# Nanobody design against archaeal ribonuclease P protein component 4

The target is archaeal ribonuclease P protein component 4: MKTDPKLHALILERIGRLMGLAEENQRKNPSRAKRYVALAGRMSTRYRVRMPERFKKRICKVCSRYWIPGYNVTVRLNRRNRTVEYRCECGALRRFGYTEKKK

The starting nanobody, numbered sequentially rather than by an antibody scheme: DVQLVESGGGLVQPGGSLRLSCAASGDTSNIFLMGWYRQAPGKQRELVATINSYGSTEYADSVKGRFTISRDNAKNTVYLQMNSLRPEDTAVYYCNAYVLLEDGSADSYWGQGTLVTVSS

The two are predicted to dock like this:
Amino acid sequence: MKTDPKLHALILERIGRLMGLAEENQRKNPSRAKRYVALAGRMSTRYRVRMPERFKKRICKVCSRYWIPGYNVTVRLNRRNRTVEYRCECGALRRFGYTEKKK
Amino acid sequence: DVQLVESGGGLVQPGGSLRLSCAASGDTSNIFLMGWYRQAPGKQRELVATINSYGSTEYADSVKGRFTISRDNAKNTVYLQMNSLRPEDTAVYYCNAYVLLEDGSADSYWGQGTLVTVSS
């Protein structure tokens, strides 16, 4: 089954809006931010539109917090493993790779 | 992009002190780690000290107790106070910053370097 390109673009735009609302609400109304994250996930699944990596990597997989570095998630560099480590205030740990760049 | 400008290098006698500064400018809001590396002639660049946005520090064993890194968050500037300098501290000192990207990974940025010479 193929998703219509116009529908695909509309769903992506809606997902982006929901993630923006999650970010805006995370500090003052975390339960609302959580609802926006959940809604974006359901739209991704229902319409078979892959969640963009930039959004997937901003959400705790355990507690569904929208991560704001320095506020509800700690970010550390692990040079041995060449990873950026995110530690959520809920205790969850997630790692992403990085490459050191030199000018 | 982030630009880093080092200052404070120079010639000093053994046992002397220098203070290096590194000012960050540009898109600095997502910097989560800053630090100093050094490279002596014919050697690989090595970590000297880092400081994260919460003030936690890390030092190479060779400089522990002699060097202190600090940060002025309002100015996006880090400092390296170098005391009890030895000839083996002679190197070009580079400022470095790590910036978080939207995809969760990071990019690093480097300054042009400032030369520190410790000799009698």
């Amino acid at each position: 089954m193929k998703t219509d390109p116009k529908l695909h673009a509309l769903i992506l735009e809606r997902i982006g809006r929901l993630m923006g609302l999650a970010e805006e609400n995370q500090r003052k109304n975390p339960s609302r931010a959580k609802r926006y994250v959940a809604l974006a996930g359901r739209m991704s699944t229902r319409y078979r539109v892959r969640m963009p990596e930039r959004f997937k990597k901003r959400i705790c997989k355990v507690c569904s917090r929208y991560w704001i570095p320095g506020y509800n998630v700690t970010v550390r560099l692990n040079r041995r493993n060449r990873t950026v480590e995110y530690r959520c205030e809920c205790g969850a740990l997630r790692r992403f790779g990085y490459t050191e760049k030199k000018k | 992009d982030v630009q880093l400008v080092e200052s404070g290098g120079g010639l000093v006698q053994p046992g002397g002190s220098l203070r290096l500064s590194c000012a960050a400018s540009g898109d600095t809001s997502n910097i989560f780690l800053m630090g100093w590396y050094r490279q002596a002639p014919g050697k690989q660049r090595e970590l000297v000290a880092t400081i994260n946005s919460y003030g936690s520090t890390e030092y190479a064993d060779s400089v522990k107790g002699r060097f202190t890194i600090s940060r002025d968050n309002a100015k996006n500037t880090v400092y390296l106070q170098m005391n009890s300098l030895r000839p083996e501290d002679t190197a070009v000192y580079y400022c470095n910053a790590y910036v978080l990207l939207e995809d969760g990974s990071a990019d690093s940025y480097w300054g042009q370097g400032t030369l520190v010479t410790v000799s009698s």

Every structure and ranking here is a computed prediction, and nothing has been measured in a laboratory.

## CDR2 and the centre of the interface

The first candidate changes S to R at position 56, in CDR2, and ranks level with the starting design. The serine has no lasting contact, and the arginine sits near the target's R76, a like charge. Binder Y109 and W110 gain contacts while the salt bridge from binder E58 to target R79 disappears, so gains and losses may cancel. The starting design remains the reference.

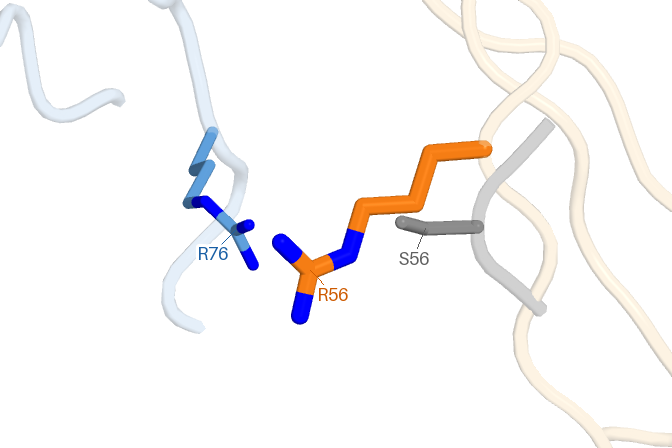
S to R at position 56 with target R76, showing the old side chain in gray, the new one in orange and the target in blue. In every panel, a dashed line is a polar contact in that particular model; the description keeps to bonds found in a majority of the models.

Y to L at position 54, together with Y to K at position 98 in CDR3, ranks lower. In the reference, binder Y54 lies against target G70 and T74 and hydrogen bonds to the G70 backbone. Binder Y98 rests on the target's L77 and Y98 and hydrogen bonds to its E100. The candidate has no reliable pose. A lysine may fit poorly beside those hydrophobic groups, but either mutation could be responsible.

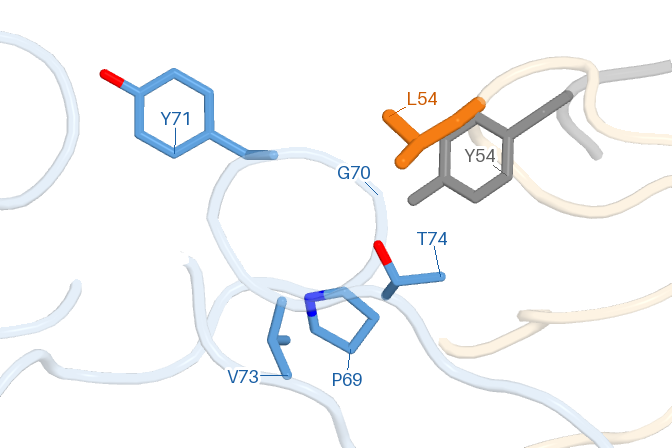
Y to L at position 54, with target P69, G70, Y71 and T74.

The next candidate pairs L to A at position 33, in CDR1, with S to T at position 105, in CDR3. It ranks lower, and its placement is uncertain. Alanine shortens a side chain that leans on target L77, while threonine adds a branch where serine only grazes target V84, F96 and G97. Lost hydrophobic contact is a plausible cause, though untested alone.

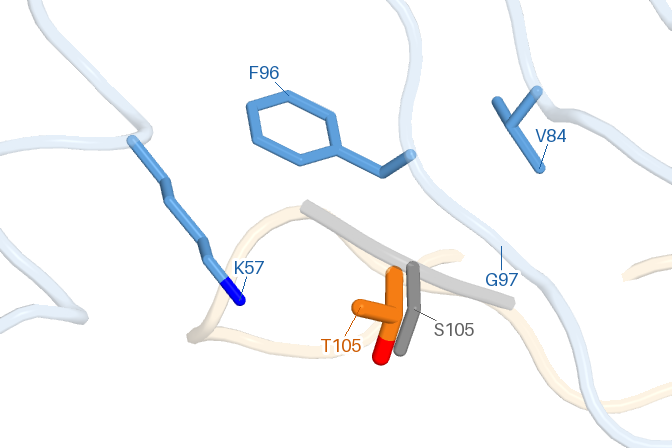
S to T at position 105, with target V84, F96 and G97.

With Y to H at position 54 and Y to S at position 98, the ranking hardly moves. Histidine keeps a ring against target G70 and hydrogen bonds to the P69 backbone instead. Serine gives up most of the tyrosine's contact, but binder E58 switches its salt bridge from target R79 to R76, and binder N96 and A106 form new hydrogen bonds. These may compensate, and the reference is unchanged.

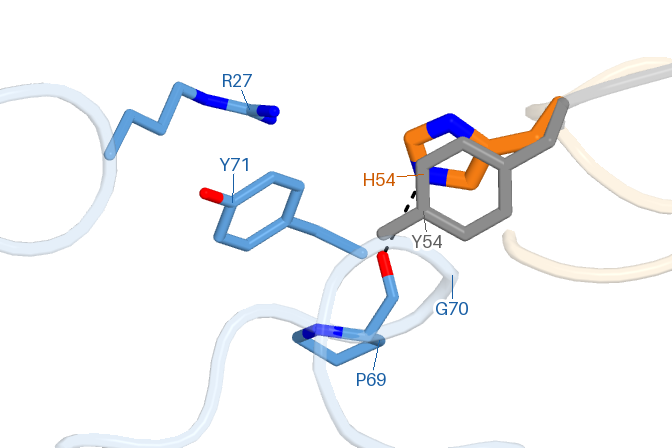
Y to H at position 54, with the old binder overlaid on the new pose beside target R27, P69, G70 and Y71.

Changing G to R at position 104 and A to F at position 106 gives a lower rank. In the reference, the glycine backbone hydrogen bonds to target Y86, and the alanine just reaches target V84, Y98 and T99. No dependable pose emerges for the pair. Arginine could restrict the CDR3 turn or repel the target's nearby K57, although its effect cannot be separated from the phenylalanine's.

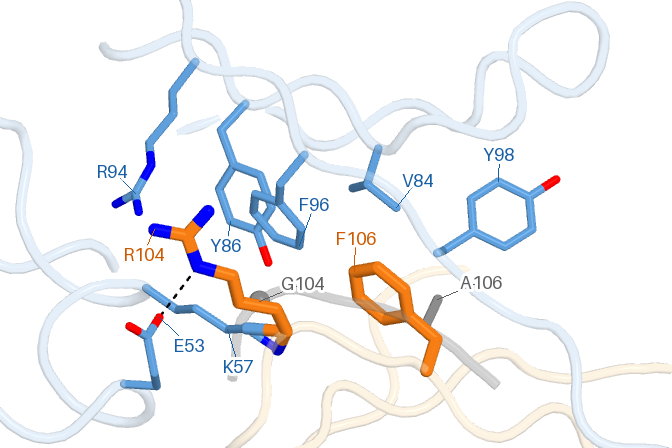
G to R at position 104 and A to F at position 106, with target K57, V84, Y86 and F96.

A candidate combining S to R at position 56 with Y to L at position 98 ranks far higher and becomes the reference. Both new side chains make only light contact, arginine with target G70 and Y71 and leucine with target L77 and V84. The pose shifts, bringing binder F32 onto target P69 and G70, while binder L33 leaves target L77 and binder Y54 loses its hydrogen bond. Since the arginine alone makes no difference to the rank, the leucine probably matters, perhaps by letting the binder settle differently. It may still need the arginine alongside it.

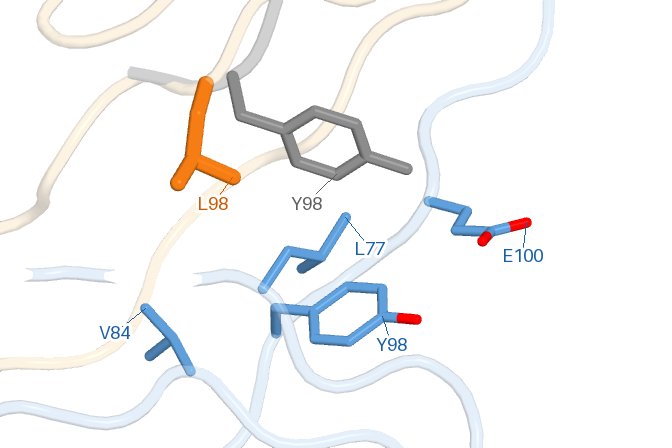
Y to L at position 98, with the target's L77, V84, Y98 and E100.

## CDR3 along the target's strands

S to M at position 105 leaves the rank essentially unchanged and is not kept. Methionine lies against target G97, where serine skims V84, F96 and G97. Contact with a glycine probably buries little of this long side chain.

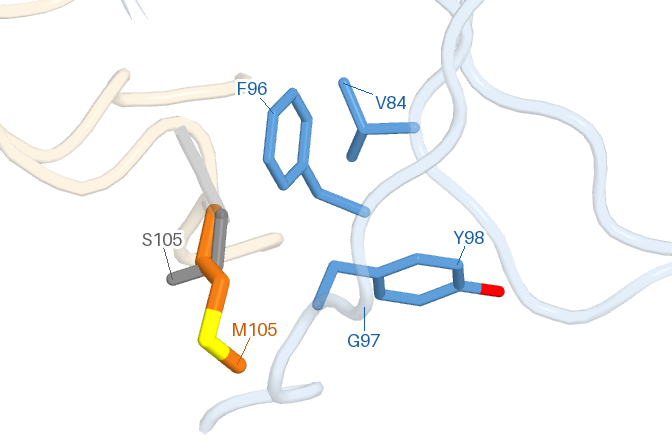
S to M at position 105, with target V84, F96 and G97.

The candidate with L to S at position 98 ranks lower. Serine still brushes target L77 but no longer reaches V84, and binder F32 comes away from target P69 and G70. New hydrogen bonds from binder Y37 and N96 to target R79 do not make up the difference. This single mutation suggests that even light hydrophobic contact here helps hold the pose.

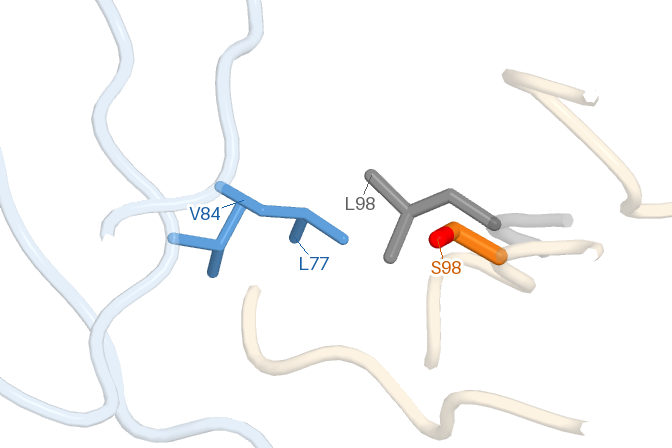
L to S at position 98, with target L77 and V84.

Y to W at position 109 ranks alongside the reference, which stays. Either ring lies against target K101, so the larger one appears to add little. Binder D107 gains a salt bridge to that lysine and binder Y54 reaches target R27, without a clear benefit.

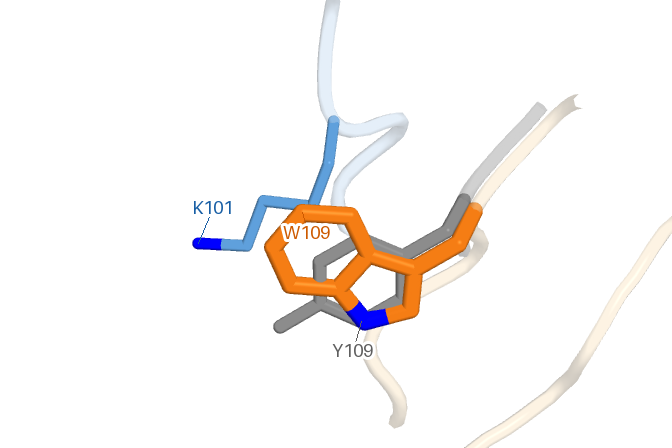
Y to W at position 109, with target K101.

## CDR1, CDR2 and the target's P69 loop

Y to T at position 54, made with V to Y at position 99, ranks lower. Threonine touches target G70 as the tyrosine does, and neither residue at binder position 99 holds a contact with the target. Binder L98 and S108 even gain interactions, so the contacts do not explain the drop.

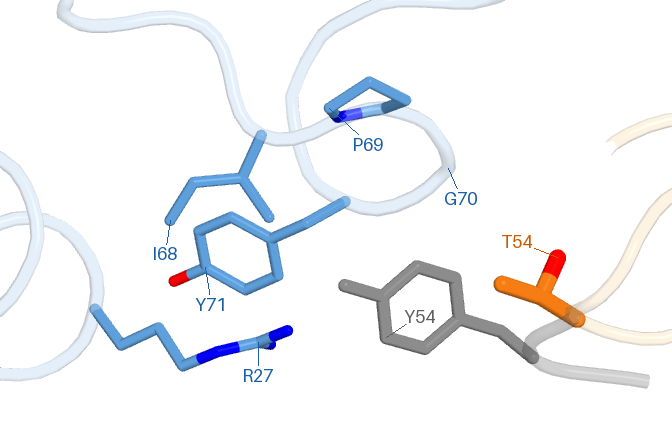
Y to T at position 54, with target R27, P69, G70 and Y71.

F to M at position 32, in CDR1, ranks higher and is carried forward. Methionine keeps the contacts with target P69 and G70 but gives up V75. Meanwhile binder Y54 settles against target Y71, and the framework's R45 gains a backbone hydrogen bond with target R79. A flexible hydrophobic chain may follow this loop more easily than a rigid ring, allowing its neighbours to close in.

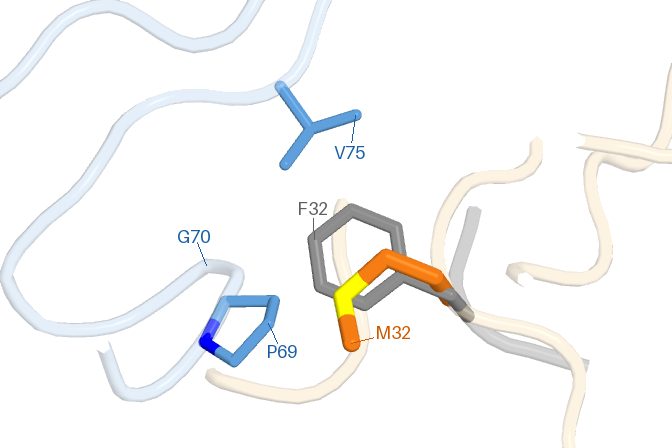
F to M at position 32, with target P69, G70 and V75.

## The surface around the target's K57 and R58

The pair A to L at position 106 and Y to N at position 109 ranks higher, making it the new reference. Alanine packs only against target V84, whereas leucine reaches K57, V84, F96 and Y98. It keeps the backbone hydrogen bond to target T99 but loses the one to G97. Asparagine stays against target K101. The pose shifts, bringing binder N30 and M32 to target R58 and binder L33 to target R76. Better filling of a hydrophobic hollow is the likeliest explanation, though neither mutation is tested alone.

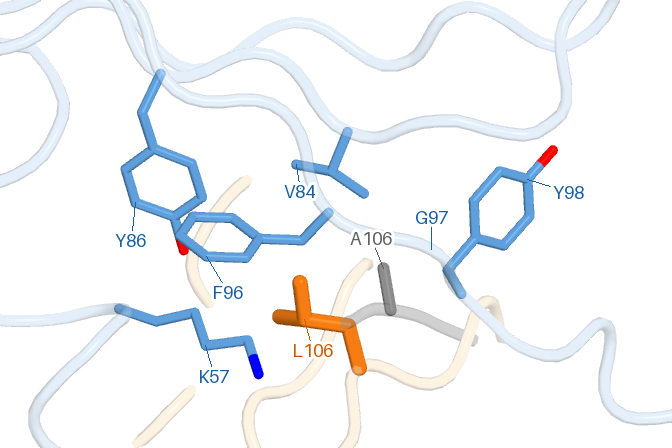
A to L at position 106, with target K57, V84, F96 and Y98.

R to N at position 56 plus L to I at position 100 ranks far lower. In this reference, R56 lies along target G70 and T74 and hydrogen bonds to T74, despite the like charge of R76 nearby. The shorter asparagine scarcely reaches G70. Isoleucine keeps the leucine's contact with target K57 but not R58, and binder N30 and M32 also leave R58. Either loss of reach could account for the fall.

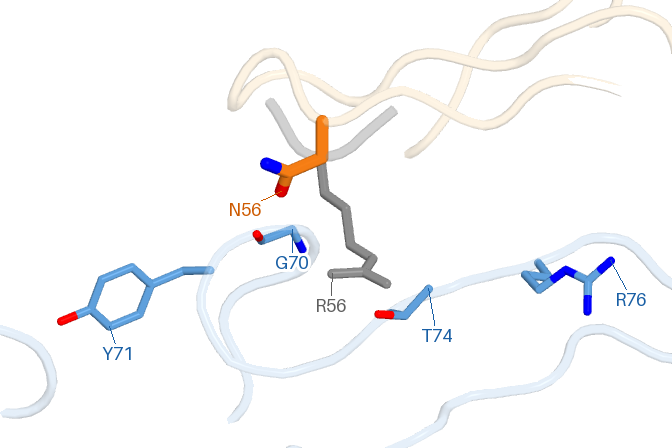
R to N at position 56, with target G70, Y71, T74 and R76.

Mutating S to L at position 53 and L to W at position 98 also ranks far lower, and yields no trustworthy pose. Binder S53 hydrogen bonds to the target's P69 backbone through both its backbone and its hydroxyl, and leucine has no hydroxyl. Tryptophan may be too large for the space beside target V84. Either change could disrupt the fit.

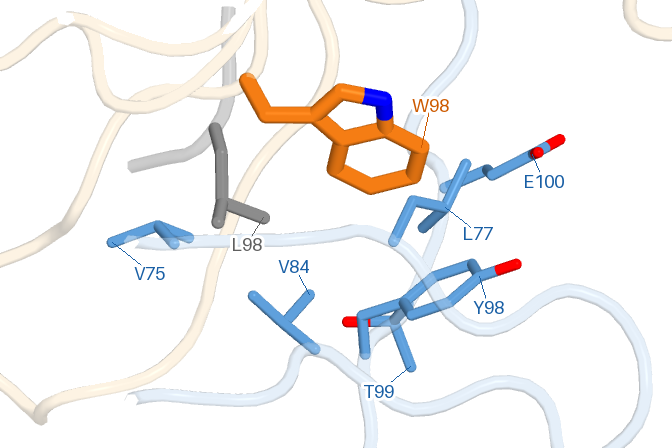
L to W at position 98, with target V75, L77, V84 and Y98.

With N to W at position 30, the candidate ranks far lower. Asparagine makes a hydrogen bond to target R58. Tryptophan instead presses against target R58, W67, P69, V75 and Y86, and the binder adopts a different pose. The ring seems to win its own contacts at the expense of the wider arrangement.

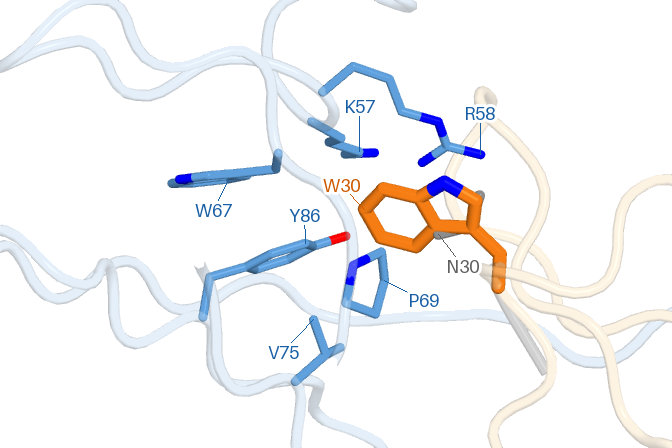
N to W at position 30, with the old binder overlaid on the new pose beside target R58, W67, P69, V75 and Y86.

L to F at position 106 ties approximately with the reference and is not adopted. Phenylalanine keeps the leucine's contacts and adds target Y86, while binder R56 draws back from target T74 and R76. The hollow evidently accepts a ring in this setting, which casts more suspicion on R104 in the earlier candidate containing F106, although the surrounding design differs.

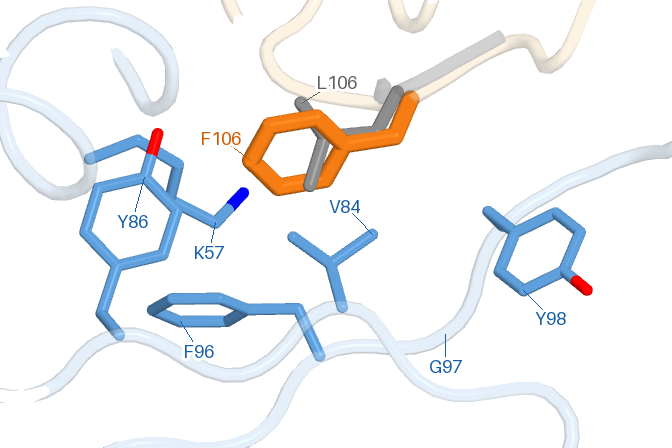
L to F at position 106, with target K57, V84, Y86, F96 and Y98.

S to T at position 53 with L to F at position 100 ranks far lower. Threonine has a hydroxyl, yet it loses the serine's hydrogen bonds and only grazes target P69, which binder N52 also leaves. Phenylalanine adds target R54 to the leucine's K57 and R58 contacts, but binder N30 and M32 lose R58. Extra bulk at either position may push CDR1 and CDR2 off their partners.

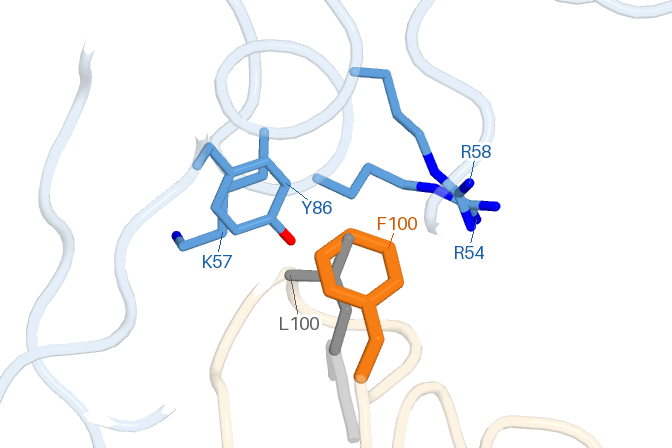
L to F at position 100, with target R54, K57, R58 and Y86.

## The complete interface

The best design overall is the last reference, which ranks far higher than the start and has a confidently predicted interface. It carries F to M at position 32, S to R at position 56, Y to L at position 98, A to L at position 106 and Y to N at position 109.

Its sequence is: DVQLVESGGGLVQPGGSLRLSCAASGDTSNIMLMGWYRQAPGKQRELVATINSYGRTEYADSVKGRFTISRDNAKNTVYLQMNSLRPEDTAVYYCNALVLLEDGSLDSNWGQGTLVTVSS

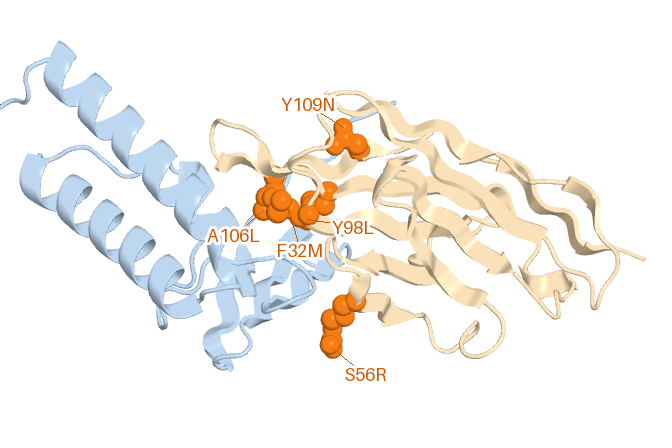
The final complex, with the target in pale blue, the binder in pale orange and side chains that differ from the start as orange spheres.

The predictions favor hydrophobic CDR3 side chains around the target's V84. Leucine suits binder position 98, and leucine or phenylalanine at position 106 fills the hollow formed with target K57, F96 and Y98. Binder L100 lies along target K57 and R58. Farther along, binder positions 106 and 108 pair with the backbone of target T99 and K101, while positions 105 and 109 tolerate some variation.

At the target's P69 loop, the models favor methionine over phenylalanine at binder position 32 and retain a small hydrogen-bonding serine at 53, tyrosine at 54 and a long arginine at 56. Evidence for the last three comes largely from paired mutations. Around the edges, binder N30 hydrogen bonds to target R58, and binder E58, E102 and D107 form salt bridges with target R76, R54 and K101 respectively, though those acids are never varied.

The predictions argue against tryptophan at binder position 30 and against shrinking L98 to serine. More tentatively, they discourage lysine or tryptophan at 98, alanine at 33, larger residues at 53, isoleucine or phenylalanine at 100, and arginine in place of G104. Overall, they favor side chains that fill the hydrophobic surface while leaving CDR1 and CDR2 seated against the target's R58 and P69.